# An antibody Fv against a bacterial helix-turn-helix protein

We start with an antibody Fv whose heavy and light chains both reach onto a patch of helices and loops on the target, a bacterial HTH cro/C1-type domain-containing protein. Every structure here is a model, and every effect on binding comes from a calculation on that interface rather than from an experiment.

The target: MLFRRIRDLREDKDLNQSAIAGYLGIDQSTYSGYELGKVNVPIEALMKLADFHAVSLDYLTGRTNVKQAYPKE

The starting design: VH: EVQLVQSGAEVKKPGESLKISCKGSGYTSTLYYIGWVRQMPGKGLEWMGDIFLYVGRITYSEKFKVQVTISADKSISTAYLQWSSLKASDTAMYYCARNDTEEKDFSAGTLHYWGQGTLVTVSS VL: DIVMTQTPLSLSVTPGQPASISCRSSQSLVEGDGESNLHWYLQKPGQSPQLLIYKVSNRLSGVPDRFSGSGSGTDFTLKISRVEAEDVGVYYCSQYLGNLTTFGQGTKVEIK

Folding the sequences together gives this model.
């Protein structure tokens, strides 16, 4: 499944894939697969990406246009 | 301007410990790798490993995994290379190098910026 | 681990003549995006290494156009169309796959 906001948010920050793969602790080729929709994105990675970009998980996955995340505990 | 500044040359005896440093400047985040490269006298470049400064995640070359410790202090943008017990065979030039995170085509292995090197001499 | 093999290990070149350096990997460097993280560095005498070519054929800004890279899969070439005195040093290829970097042995280029 393709989540186009994953790539869009990275590009908006002018960061290359190595910066995001490093943040996630994964191979850059695996991260490239996430952006291309070739590899299913684990929920843990989606949560980390939402935290990194400071957006809601629903925004990141395209379920809303509201960026604001729910408050954490 | 991005710069990597390494600690000064070291003269040590076998069995002594050592920690050398590589300080990055000229970039506002720590979302990058600093790698360590050994060059023994008259020999080629050998990649030892790297560290992603933001979270402190380390990757070692299998050859160096048990011989050295890589670490960092991201609050001062500094990576370290450390030996618990030096051997004469550790005599070498040690470079740090980092990738660029702004160029779309660059990866962790695209070593764009290099430190000046730290010469380590281990002799009895 | 991926082994990078350079040939020749030493070149002696008359000024103004071309030079060609081969780099061969023990396995394909083509990734899922069709790119290969095959890079070329120059270490001039007494200096730190410097990046010349990234991803096979892309010259770093400020690198003269007499340097060109080519190749695919496992076989890669760096060419210097007209060697100048400032080109003296040791050239290294490198690869990056699986979060690991490997350098070739180096090719020493000298002026005769």
């Amino acid at each position: 499944m393709l989540f186009r906001r994953i790539r869009d948010l990275r590009e908006d920050k002018d960061l290359n894939q190595s910066a995001i793969a490093g943040y996630l602790g994964i191979d850059q080729s695996t991260y490239s697969g996430y952006e291309l929709g070739k590899v299913n994105v684990p929920i843990e990675a989606l949560m980390k990406l939402a935290d990194f970009h400071a957006v809601s998980l629903d925004y990141l996955t395209g379920r809303t246009n509201v960026k604001q995340a729910y408050p954490k505990e | 301007e991005v710069q990597l500044v390494q600690s000064g040359a070291e003269v040590k005896k076998p069995g002594e410990s050592l920690k050398i440093s590589c300080k990055g400047s000229g970039y506002t985040s720590t979302l990058y790798y600093i790698g360590w490269v050994r060059q023994m006298p008259g020999k080629g470049l050998e990649w030892m490993g790297d560290i992603f400064l933001y979270v402190g995640r380390i990757t070692y070359s299998e050859k160096f995994k048990v011989q050295v410790t890589i670490s960092a202090d991201k609050s001062i943008s500094t990576a370290y290379l450390q030996w618990s017990s030096l051997k004469a065979s550790d005599t070498a030039m040690y470079y740090c190098a980092r990738n660029d995170t702004e160029e779309k085509d660059f990866s962790a292995g695209t070593l764009h910026y290099w430190g000046q090197g730290t010469l380590v001499t281990v002799s009895s | 681990d991926i082994v990078m093999t350079q040939t020749p290990l030493s070149l002696s070149v008359t000024p103004g003549q071309p030079a060609s350096i081969s780099c061969r990997s023990s396995q394909s460097l083509v990734e899922g995006d069709g790119e290969s993280n095959l890079h070329w560095y120059l270490q001039k005498p007494g200096q730190s290494p410097q990046l010349l070519i990234y991803k096979v054929s892309n010259r770093l800004s400020g690198v003269p156009d007499r340097f060109s890279g080519s190749g695919s899969g496992t076989d890669f070439t760096l060419k210097i169309s007209r060697v100048e005195a400032e080109d003296v040093g040791v050239y290294y290829c490198s690869q990056y796959l699986g979060n690991l970097t490997t350098f070739g042995q180096g090719t020493k280029v000298e002026i005769k």

Numbering runs sequentially along each chain, and binder residues are labelled heavy or light. In CDR-H3, the backbones of heavy D100, T101, E103 and F106 hydrogen-bond to target N16, while heavy N99 bonds to target S18. Heavy Y33, F52 and Y54 cover the helical stretch around target A19, G22 and Y23, and heavy R57 bonds to the backbone of target G22. Heavy L31 rests against target L15 and F52. From the other chain, light G32 reaches target K38 and light N99 meets target D27.

Each trial makes one replacement in the best design so far, which we call the parent.

## The light loops and the contacts at target N16 and Y23

Trial 1 is light Y96W, in CDR-L3, where the tyrosine has no consistent contact with the target. The replacement is predicted to impair binding, so we keep the parent. The variant cannot be placed reliably on the target, and the contacts offer no explanation.

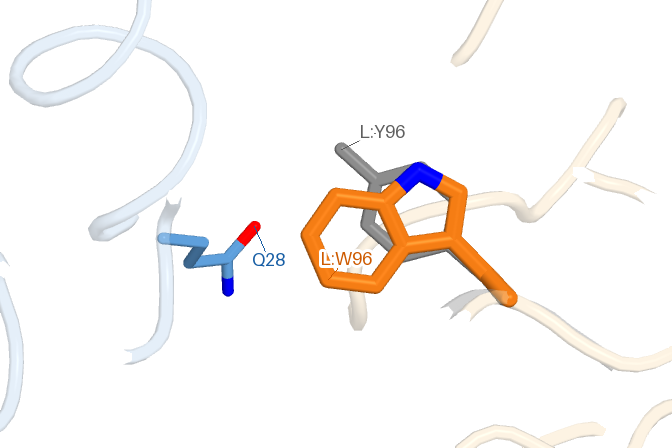
Light Y96W is laid onto the parent's pose near target Q28, with the old side chain gray, the new one orange and the target blue. Here and below, any dashes link polar atoms that lie close in one sampled model; only those that persist from model to model count as bonds in the text.

Trial 2 is heavy E103I, at a CDR-H3 glutamate whose backbone bonds to target N16. This is expected to enhance affinity, and the variant becomes the parent. Isoleucine makes the same bond, so the contacts do not account for the gain. Removing a charge or restricting the loop with a branched side chain may contribute.

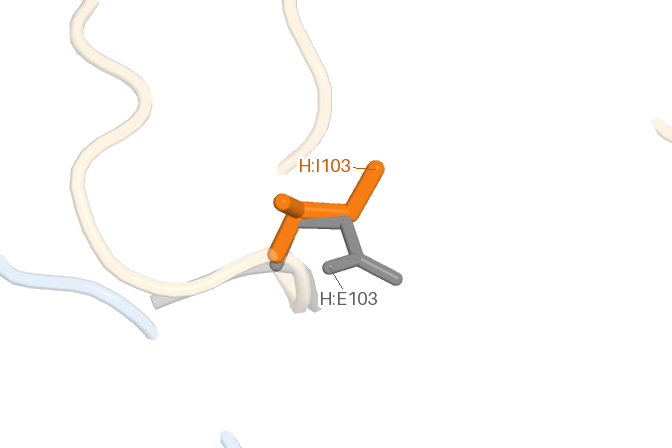
Heavy E103I is shown with no target residue close enough to draw.

Trial 3, light G32L, takes us to a CDR-L1 glycine with a backbone hydrogen bond to target K38. The calculation favors leucine, and we carry it forward alongside heavy I103. Again the bond is unchanged. Leucine allows fewer backbone conformations than glycine, so it may steady the loop.

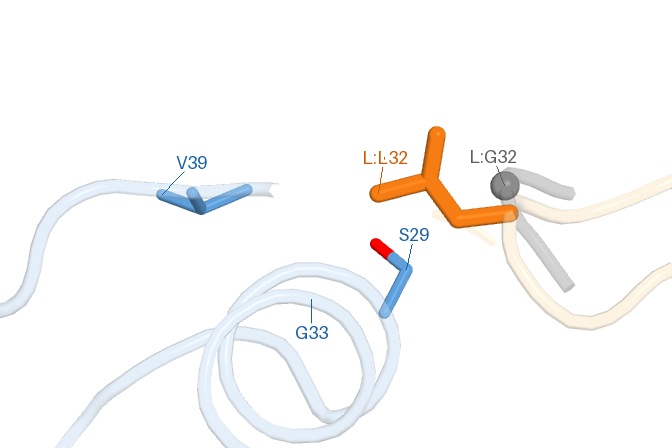
Light G32L appears with target S29, G33 and V39.

In trial 4, heavy Y54W replaces a CDR-H2 tyrosine that lies against target Y23. Predicted binding is about the same, and the parent stays. Tryptophan leans on the same residue, which suggests that either ring serves and the extra surface adds little.

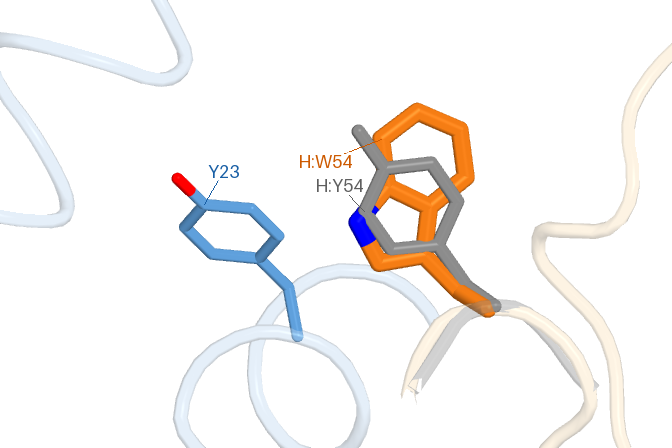
Heavy Y54W is drawn beside target Y23.

## CDR-H3 and neighbouring CDR-L3

Trial 5 is heavy A108G, at an alanine that only grazes target S18 and Q28. Removing its methyl group is expected to hurt, so alanine stays. Glycine grazes the same residues, but heavy F106 loses its backbone bond to target N16. Meanwhile light E31 and D33 gain hydrogen bonds to target S29 and S32, respectively. A more flexible loop may loosen the hold on target N16 by more than those bonds repay.

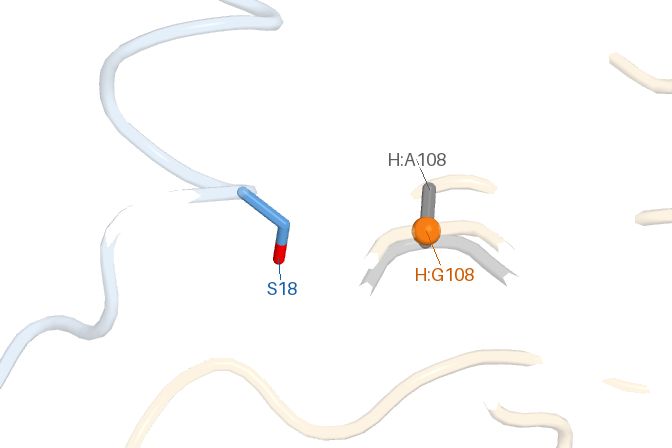
Heavy A108G is shown near target S18.

Trial 6 is heavy T101W. The threonine pairs backbone to backbone with target N16 and nestles against target A19. Tryptophan is predicted to destabilize the complex severely, and we leave it behind. No dependable binding geometry emerges; plausibly, the large ring cannot fit where the backbones come so close.

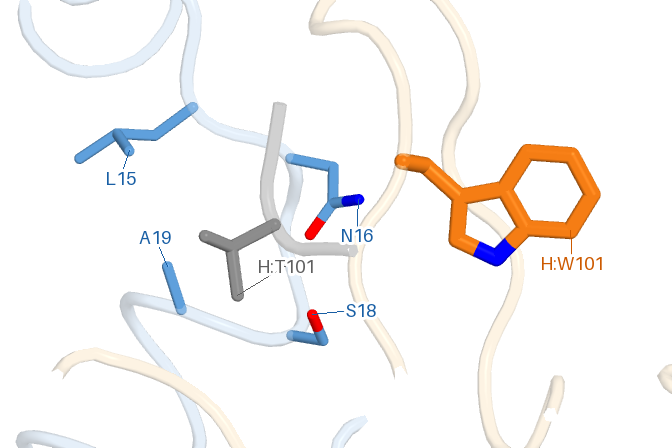
Heavy T101W is overlaid on the parent's pose with target L15, N16, S18 and A19.

Next door, trial 7 makes heavy D100Q, at an aspartate whose backbone also bonds to target N16. Glutamine is expected to reduce affinity and is not kept. The bond survives, leaving the loss unexplained by contacts. Perhaps the shorter, charged side chain supports the loop's own shape.

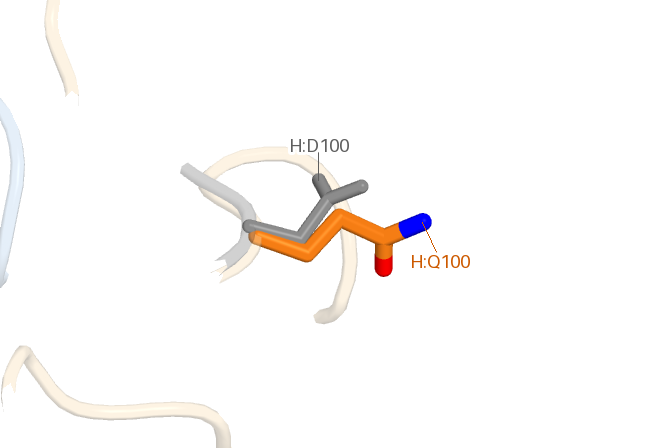
Heavy D100Q appears without target residues, since none lies near enough.

Trial 8, heavy T101N, returns to the threonine that meets target N16 and A19. The calculation strongly disfavors it, and threonine remains. Once more the binder's placement is uncertain. Asparagine is far smaller than tryptophan, so bulk alone is unlikely to explain both results. The position seems to need threonine's compact, branched shape.

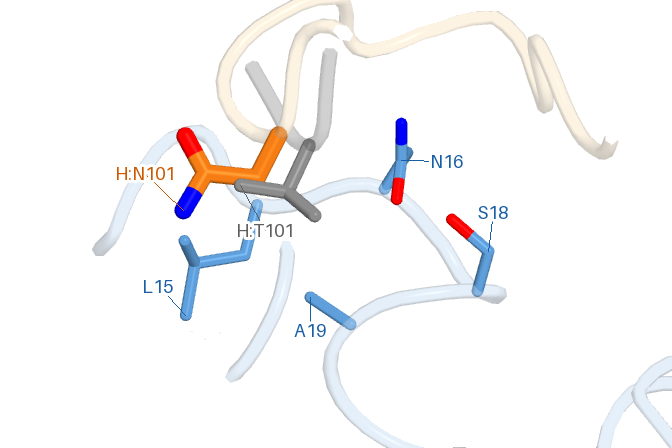
Heavy T101N is drawn among target L15, N16, S18 and A19.

Trial 9 is light N99D, at a CDR-L3 asparagine that rests against target D27 in the parent. It is predicted to impair binding, and the parent stands. The new aspartate keeps that contact, which puts two acidic side chains together. Charge repulsion is the likely cost.

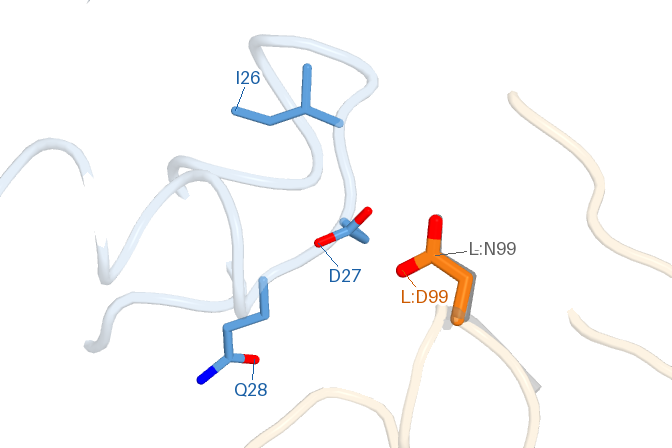
Light N99D is shown with target I26, D27 and Q28.

Trial 10 is heavy F106H, where phenylalanine contributes a backbone bond to target N16. Histidine is expected to reduce affinity sharply, so we set it aside. It now touches and hydrogen-bonds to target Q17, and its backbone bonds to target Q28. Heavy A108 and light E31 also gain contacts. However, heavy N99 loses its bond to target S18, heavy T101 leaves target A19, and heavy I103 releases target N16. The loop apparently settles into a different, poorer arrangement.

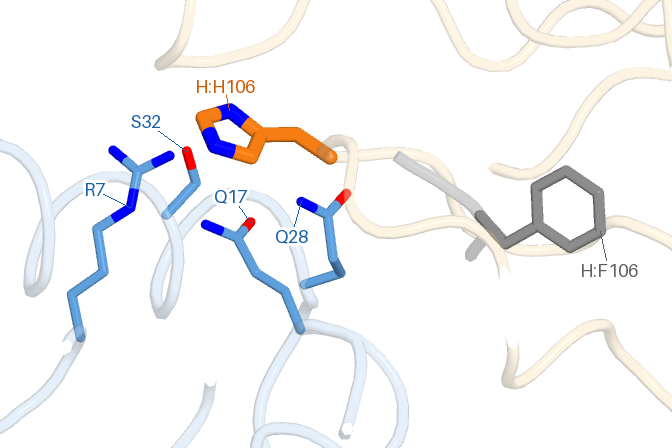
Heavy F106H is shown with the parent laid onto the new pose, beside target R7, Q17, Q28 and S32.

## CDR-H2 and the CDR3 loops, from target N16 to D27

Trial 11 is heavy F52W, at a CDR-H2 ring that sits on target G22 in the parent. The replacement is predicted to impair binding greatly and is dropped. The model gives no trustworthy placement. Glycine lets a ring approach the helix closely, and that snug space may not accept a larger one.

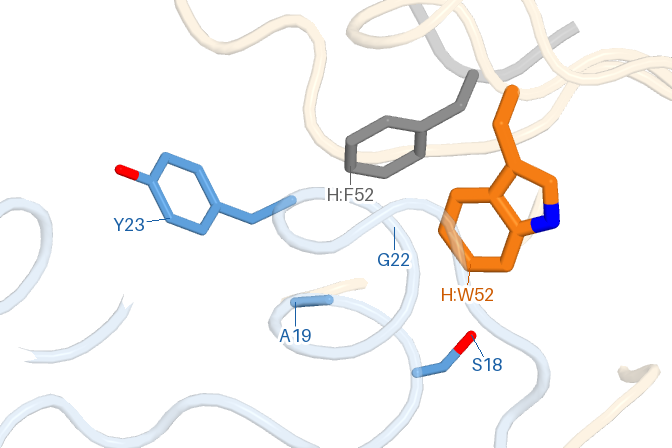
Heavy F52W appears with target S18, A19, G22 and Y23.

Trial 12, heavy F106L, revisits the phenylalanine whose backbone bonds to target N16. Leucine is expected to hurt, though less than histidine, and phenylalanine stays. This time the bond persists, while heavy A108 gains a backbone bond to target Q28 and light E31 bonds to target S29. Those contacts do not explain a loss. Taking both variants together, we can infer that the loop prefers a side chain both aromatic and nonpolar here.

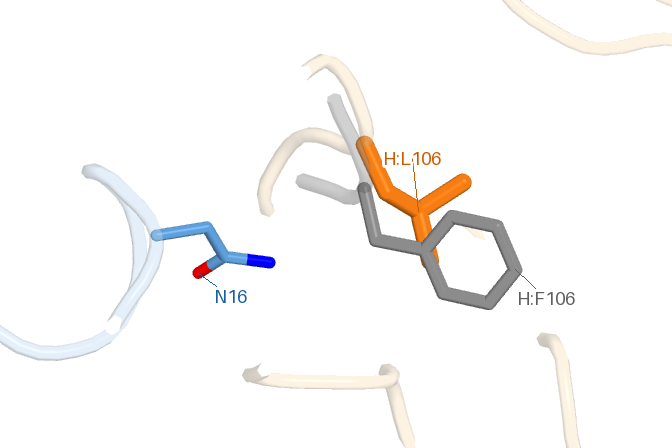
Heavy F106L is drawn next to target N16.

Trial 13 is light G98R, at a CDR-L3 glycine that just brushes target D27. Arginine is strongly disfavored by the calculation, so glycine is retained. Despite its positive charge, arginine makes only the same marginal contact. The cause may lie within the loop, which could need glycine's small size or unusual backbone angles.

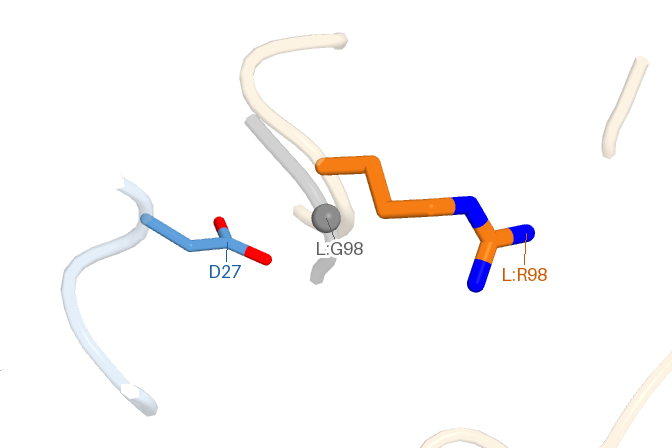
Light G98R is shown near target D27.

In trial 14, heavy N99D replaces the CDR-H3 asparagine that hydrogen-bonds to target S18. It is predicted to destabilize the complex substantially, and we keep asparagine. The variant finds no well-defined position on the target. Aspartate has nearly the same shape, so the likely trouble is the lost hydrogen-bond donor or a charge in a sheltered spot.

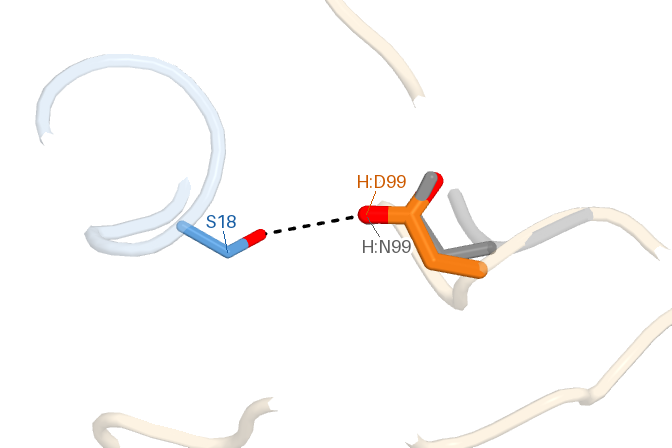
Heavy N99D appears beside target S18.

Trial 15, heavy F52Y, adds a hydroxyl to the ring over target G22. Tyrosine is expected to reduce affinity, and the parent is unchanged. Yet it bonds to the backbone of target A19 and lies across target A19, G22 and Y23, while heavy L31 and light E31 pick up contacts. The loss is not evident from these. Since tryptophan also fares worse, added size or polarity may be costly here.

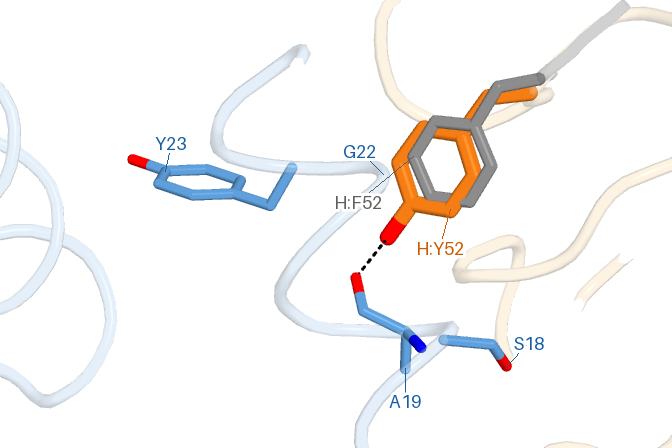
Heavy F52Y is drawn with target S18, A19, G22 and Y23.

Trial 16 is heavy V55N, at a CDR-H2 valine that scarcely reaches target G22 and Y23. Asparagine is predicted to improve binding, and we carry it forward. It forms a hydrogen bond to the backbone of target G22. Carbonyls near a helix end are often available to a donor, which an amide can supply and valine's side chain cannot, so this bond plausibly explains the gain.

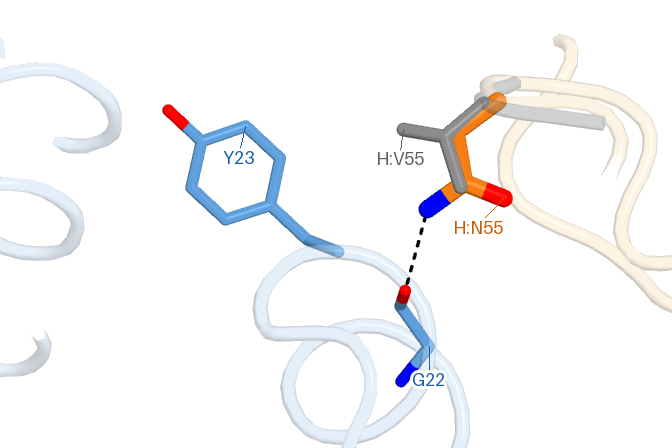
Heavy V55N is shown with target G22 and Y23.

## The whole interface

The best design of the series is heavy E103I + heavy V55N + light G32L. It is predicted to bind far better than the starting design, with moderate confidence in the modelled interface.

Its sequence: VH: EVQLVQSGAEVKKPGESLKISCKGSGYTSTLYYIGWVRQMPGKGLEWMGDIFLYNGRITYSEKFKVQVTISADKSISTAYLQWSSLKASDTAMYYCARNDTEIKDFSAGTLHYWGQGTLVTVSS VL: DIVMTQTPLSLSVTPGQPASISCRSSQSLVELDGESNLHWYLQKPGQSPQLLIYKVSNRLSGVPDRFSGSGSGTDFTLKISRVEAEDVGVYYCSQYLGNLTTFGQGTKVEIK

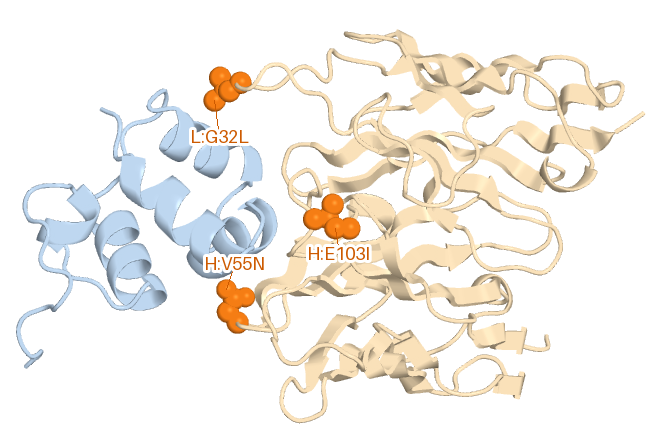
The final complex shows the target in pale blue and the binder in pale orange, with heavy E103I + heavy V55N + light G32L as orange spheres.

So what does this target want from a binder? The predictions favor a CDR-H3 that presents its backbone to target N16, with side chains that appear to support that shape: aspartate at heavy 100, threonine at heavy 101, isoleucine at heavy 103, phenylalanine at heavy 106 and alanine at heavy 108. They favor neutral asparagine at heavy 99, facing target S18, and at light 99, facing target D27. Around target G22 and Y23, they prefer phenylalanine at heavy 52 and a hydrogen-bonding amide at heavy 55, and accept either tyrosine or tryptophan at heavy 54. At light 32, whose backbone meets target K38, they prefer leucine to glycine.

The calculations argue against turning heavy N99 or light N99 acidic, enlarging heavy F52, heavy T101, light Y96 or light G98, and trading the bonds to target N16 for contacts elsewhere. Several variants gain hydrogen bonds and are still predicted to bind worse, so the favored kind of addition comes from a lightly engaged position, such as heavy 55, and leaves the hold on target N16 and S18 intact.